# Designing a minibinder for an archaeal nucleotidyltransferase domain protein

The target is a polymerase beta nucleotidyltransferase domain-containing protein from a Thermoprotei archaeon.

Target sequence: MNLERLLSSLTTEVGRLAARYGVIYALLFGSAATGGFKEYSDLDLAVMFEDGSNAALKASTLALDLEEALGVKVDVVPLNEADYVLSFEAFSTGILIHCADRSVFIEDKANAFDRFHDFQPLFERLYRRAVEGIKAAAAGNQG

Starting binder: SSFLFRLYYYLYKSSDKIFDFVVSILKKFVKKHAKSSKNEKEVLDFALKLLPPFYQLMMAIFKFLSSKIKEEEKEELQ

A model of the two together, with the target as the first chain:
Amino acid sequence: MNLERLLSSLTTEVGRLAARYGVIYALLFGSAATGGFKEYSDLDLAVMFEDGSNAALKASTLALDLEEALGVKVDVVPLNEADYVLSFEAFSTGILIHCADRSVFIEDKANAFDRFHDFQPLFERLYRRAVEGIKAAAAGNQG
Amino acid sequence: SSFLFRLYYYLYKSSDKIFDFVVSILKKFVKKHAKSSKNEKEVLDFALKLLPPFYQLMMAIFKFLSSKIKEEEKEELQ
Repeated sequence: MNLERLLSSLTTEVGRLAARYGVIYALLFGSAATGGFKEYSDLDLAVMFEDGSNAALKASTLALDLEEALGVKVDVVPLNEADYVLSFEAFSTGILIHCADRSVFIEDKANAFDRFHDFQPLFERLYRRAVEGIKAAAAGNQG
Repeated sequence: SSFLFRLYYYLYKSSDKIFDFVVSILKKFVKKHAKSSKNEKEVLDFALKLLPPFYQLMMAIFKFLSSKIKEEEKEELQ
């Protein structure tokens, strides 16, 4: 199955299963979205569920249903539980293949980019870790 | 989809490795030169004083890229 037909089938199957799982939108990201896909590659799908409770279980179950329907492994990441780095990756590189509510998608994408642009907590964490590591190296010499 | 967005993305994804590389150099310097208690404070203080300029450089790069990407995002959302 070539990539174009596989993506069309993925879009159809996600659309068919969306109501069952309460999927607001789905993004294809990773190698398939950026043109690095090879026939042995997994598909990476980021999904926003209407109800975030048990999102990891819903994502795992949806992944099994998609693999059964498509004959290829699909990794499903619940955006309800994704950290801001993973969310940024999905929104920045992803192709929107299913969307039940475009206004929610647009707002969520904007919010993900705003959180990502608040990078001060990341650098504060990295800086503290660096200070601790250097101090530990000096203390190791004291022994 | 812009070049700036892709550049920011790769730098953000690599930030841990970039910091770890700089820190590994500073750790080696401290271990090599702080062998006696007499100079430990001086060597530690010197190594720690190199972190703030590096941190500020990284912050300035991300602030610049962030502001340019935000301008593009506003245009796309409108």

All structures and outcomes here are a model's predictions, unverified by experiment.

## Contacts along both binder helices

Q: In the binder's first helix, Y9 grazes target E89 and A34 grazes target N141. Is predicted binding better after Y9L and A34R?

A: No, it's worse. L9 meets target E89 and R34 reaches target A138, but binder Y8 loses its hydrogen bond to the target's F116 backbone, a possible cause.

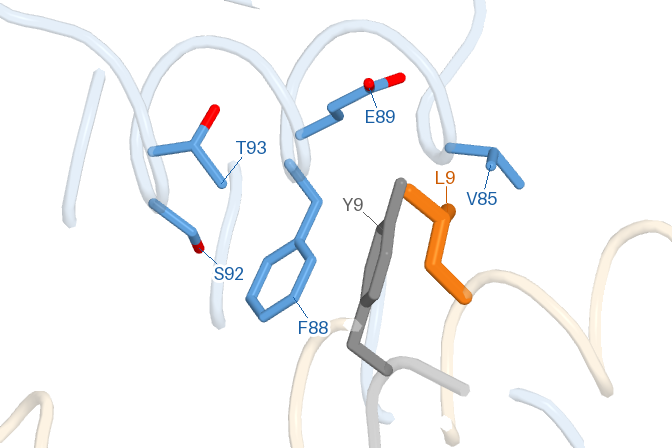
Y9L near target F88, E89 and T93, with the old side chain gray, the new one orange and target residues blue. In every panel, a dashed line is a polar contact in that particular model; a bond that most other predictions lack is treated as absent in the text.

Q: Binder F19 rests on target F123 and L126, while L77 has no stable partner. Do F19H and L77I sacrifice predicted binding strength?

A: Yes, and the model cannot place the binder reliably. Polar histidine may suit this greasy patch poorly, though L77I could contribute.

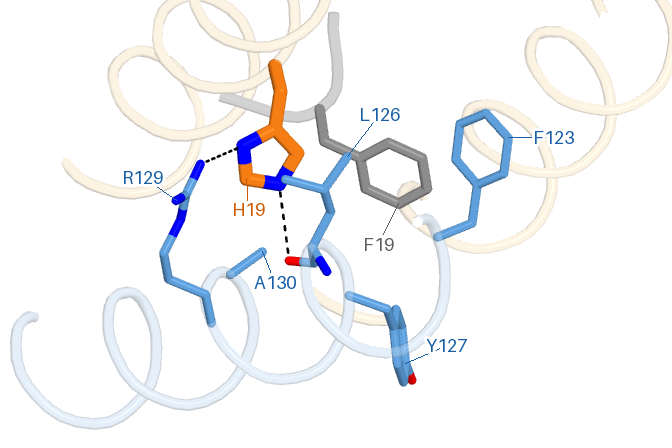
F19H beside target F123, L126 and Y127.

Q: P52, in the binder's second helix, touches target Y127. What is the predicted binding consequence of P52L?

A: Negligible. Leucine also touches Y127, so proline seems dispensable. The parent sequence, the best design so far, stays.

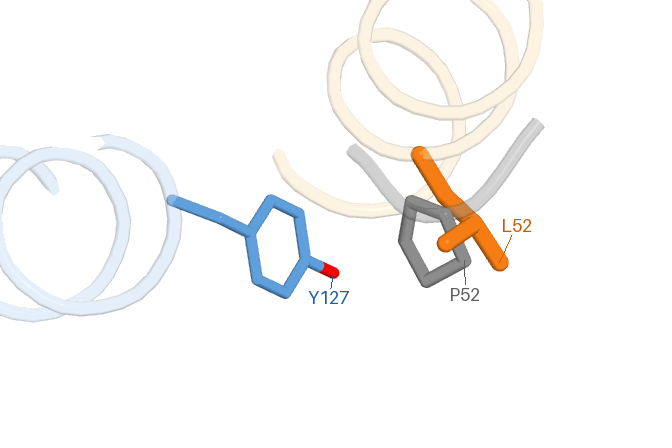
P52L beside target Y127.

Q: Binder D16 brushes target L122, R125, L126 and R129; E73 touches target F113 and hydrogen-bonds to H117. Is modelled complex formation favoured or disfavoured by D16E and E73L?

A: Neither, so both edits are dropped. E16 forms a salt bridge with target R129, while L73 shifts to target K109 and A110. Gains and losses may cancel.

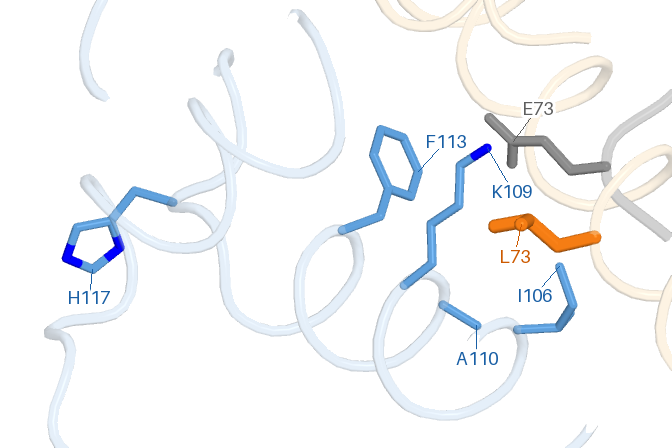
E73L near target K109, A110, F113 and H117.

## Around the target's aromatic residues

Q: Binder K70 lies against target H117. Is binding expected to be better after K70S?

A: No, it's worse, with no dependable placement of the binder. Serine lacks lysine's reach and charge, either of which may matter near target H117 and D114.

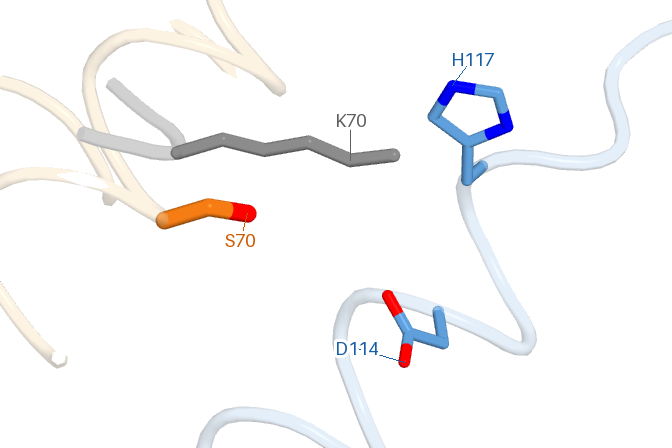
K70S near target D114 and H117.

Q: Binder Y8 lies against target F116 and hydrogen-bonds to its backbone. Does Y8V sacrifice predicted strength?

A: Yes, and the binding arrangement becomes uncertain. Valine has neither ring nor hydroxyl, so it probably cannot replace either interaction.

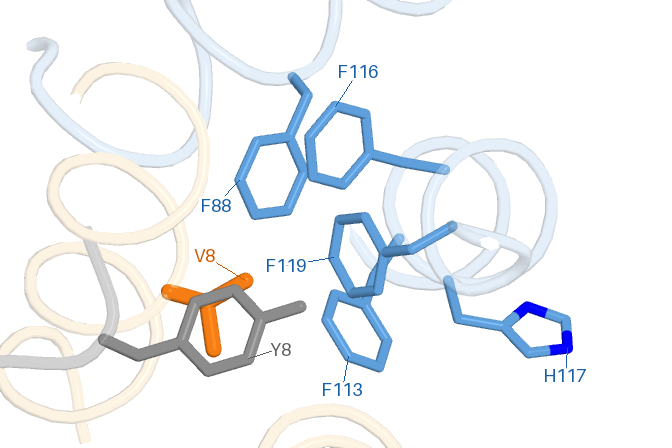
Y8V near target F113, F116, H117 and F119.

Q: Binder F5 touches target F88, and F62 touches target F119 and F123. What verdict describes predicted binding after F5M and F62M?

A: Improvement. This design becomes the parent sequence. M5 reaches target F88, F91, S92 and K109, while M62 keeps its predecessor's partners. Flexible methionine may fit better than a rigid ring, though neither edit is tested alone.

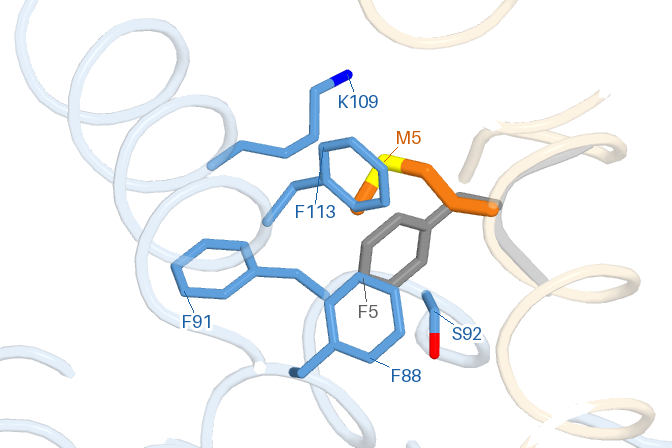
F5M among target F88, F91, S92 and K109, with the old binder overlaid on the new pose.

Q: Binder R6 now hydrogen-bonds to the target's T93 backbone, and Y9 covers target F88, E89, S92 and T93. Do R6M and Y9G favour or disfavour the modelled complex?

A: They disfavour it. M6 loses steady contact and G9 only skims target V85. Glycine removes the ring and may also loosen the helix.

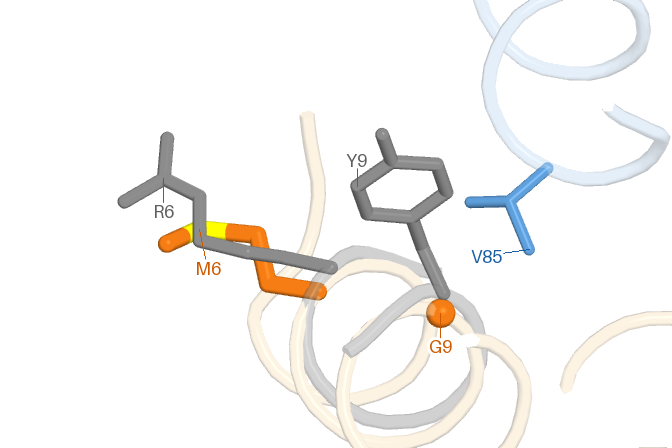
Y9G and R6M with target V85, the old binder overlaid on the new pose.

## Along the target's C-terminal helix

Q: Binder D16 now forms a salt bridge with target R129, and P52 grazes target Y127. Is predicted binding better after D16E and P52K?

A: Better, yes, and both edits are kept. The longer E16 retains the bridge and leans on target L126, while K52 still only grazes Y127. Removing proline might steady the helix, but P52L changed little, as did D16E with E73L, so the cause is unresolved.

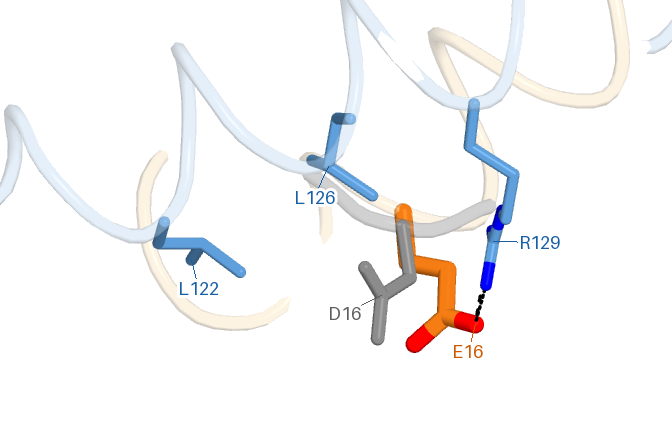
D16E beside target L122, L126 and R129.

Q: Binder L48 sits against target V131 and I134, and I69 against target F113. Do L48I and I69E sacrifice computed binding strength?

A: Yes, heavily, and the model finds no trustworthy arrangement. Isoleucine's branching near the backbone may fit badly, or glutamate may put charge against a nonpolar ring.

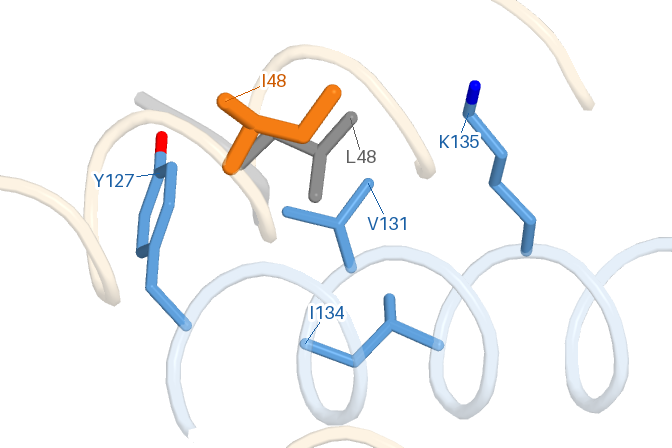
L48I near target V131 and I134, with the variant overlaid on the earlier design's pose.

## The margins of the first binder helix

Q: Binder K13 has no consistent target contact. What is K13M's predicted effect on binding?

A: Improvement, and the edit joins the parent sequence. M13 has no consistent partner either, so contacts don't explain the gain.

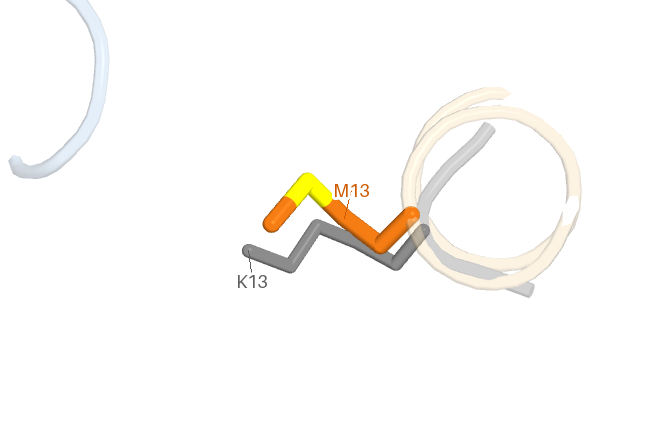
K13M, with no target residue close enough to draw.

Q: Binder L11 just brushes target F123. Is modelled complex formation favoured or disfavoured by L11V?

A: Neither, so L11 stays. Valine loses the faint contact, which apparently matters little.

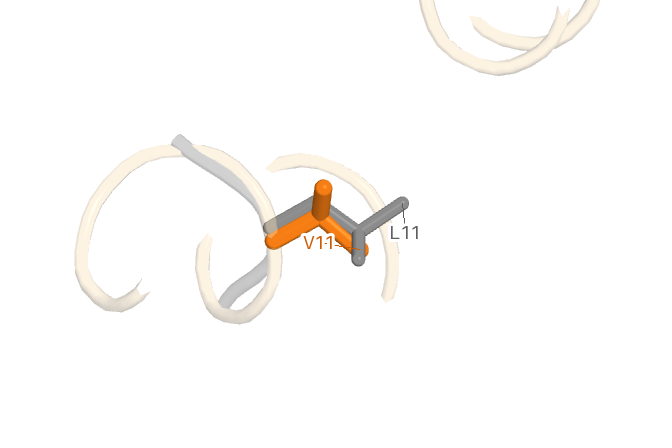
L11V, with no target residue close enough to draw.

Q: Binder L11 brushes target F123, and A34 brushes target N141. Is predicted binding better after L11E and A34S?

A: No, it's worse. S34 hydrogen-bonds to the target's A138 backbone, but binder K31 loses its backbone hydrogen bond to target N141. E11 finds no stable partner, and its charge might disturb the binder's own packing.

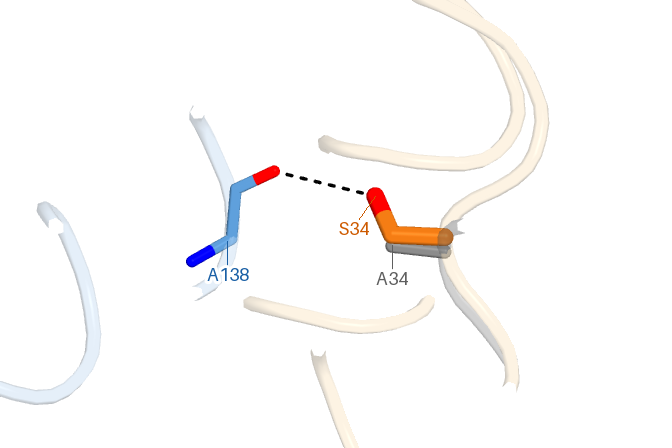
A34S beside target A138.

Q: Binder R6 now only skims target S92, T93 and G94, while L11 skims target F123. Do R6Q and L11K sacrifice predicted strength?

A: Yes, severely. Q6 remains marginal, K11 has no steady partner, and binder F19 loses target F123. Position 11 may need a nonpolar residue, since valine is tolerated, but each charged replacement comes with another edit.

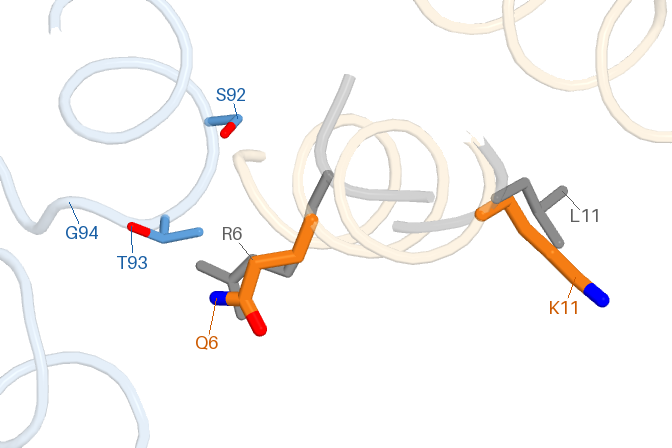
R6Q and L11K with target S92, T93 and G94.

## The span of the second binder helix

Q: Binder E40 touches target A138 and hydrogen-bonds to Q142; L77 touches target I106 and E107. What verdict sums up predicted binding after E40W and L77K?

A: Improvement. Both edits carry forward. W40 rests on target A138, K77 forms a salt bridge with target E107, and binder Y8 regains its hydrogen bond to the target's F116 backbone. Nonpolar cover and charge pairing could each help.

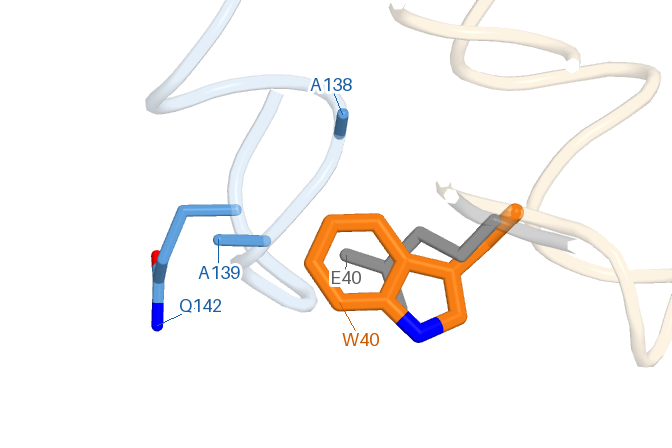
E40W near target A138, A139 and Q142.

Q: Binder F19 contacts target F123, L126 and Y127, and L48 contacts target V131 and I134. Do F19H and L48G favour or disfavour the modelled complex?

A: They strongly disfavour it. H19 keeps only target L126, G48 has no lasting contact, and binder Y8 loses its hydrogen bonds to the target backbone. Both edits remove nonpolar surface, the likely cost.

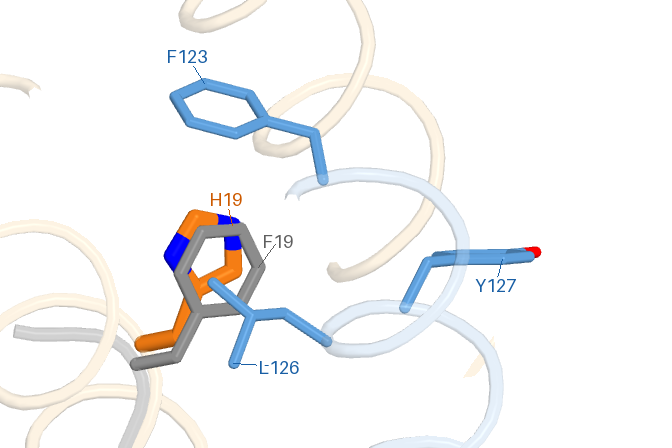
F19H beside target F123, L126 and Y127.

Q: Binder K70 touches target F113 and forms a salt bridge with D114; E76 touches target I106 and forms one with K109. Is predicted binding better after K70L and E76R?

A: No, it's far worse. L70 still touches F113 and R76 grazes I106, but both bridges disappear. Arginine may also be repelled by target K109.

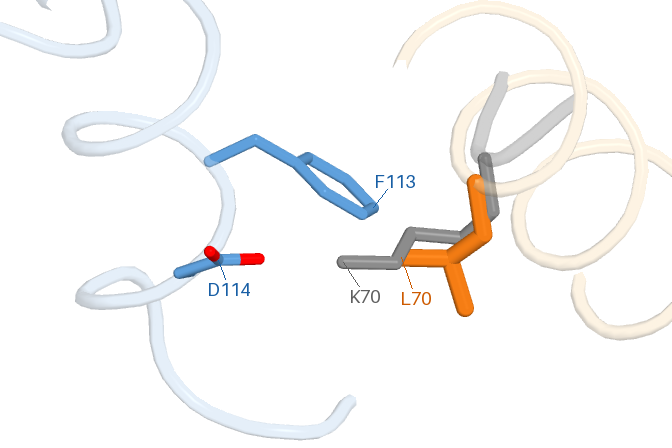
K70L beside target F113 and D114.

## What this target wants

The best design carries F5M, K13M, D16E, E40W, P52K, F62M and L77K. It is predicted to bind far better than the starting binder, with a confidently modelled interface.

Final binder: SSFLMRLYYYLYMSSEKIFDFVVSILKKFVKKHAKSSKNWKEVLDFALKLLKPFYQLMMAIMKFLSSKIKEEEKEEKQ

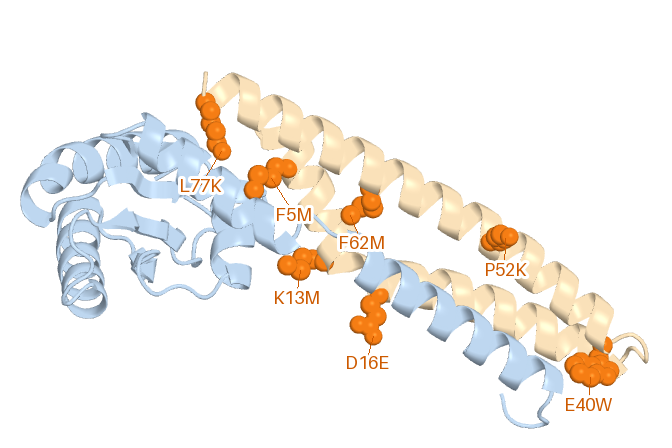
The final complex, with the target pale blue, the binder pale orange and changed side chains as orange spheres.

The predictions favour a long nonpolar face. Binder M5, Y9 and M13 gather around target F88, while Y8 offers a ring to target F116 and hydrogen bonds to the F116 and H117 backbone. Binder F19, Y55, M59 and M62 surround target F123. Further along, binder L44 and L48 cover target I134, and W40 covers A138.

They also favour matched charges beside that face: acidic binder E16 and E76 opposite target R129 and K109, and basic binder K70 and K77 opposite target D114 and E107.

The clearest edits to avoid are Y8V and K70S, each predicted to weaken binding alone. Evidence from paired edits is less certain, but argues against histidine at binder position 19, glycine at 9, replacing L48 or A34, charge at 11 or 69, and breaking the salt bridges at 70 and 76.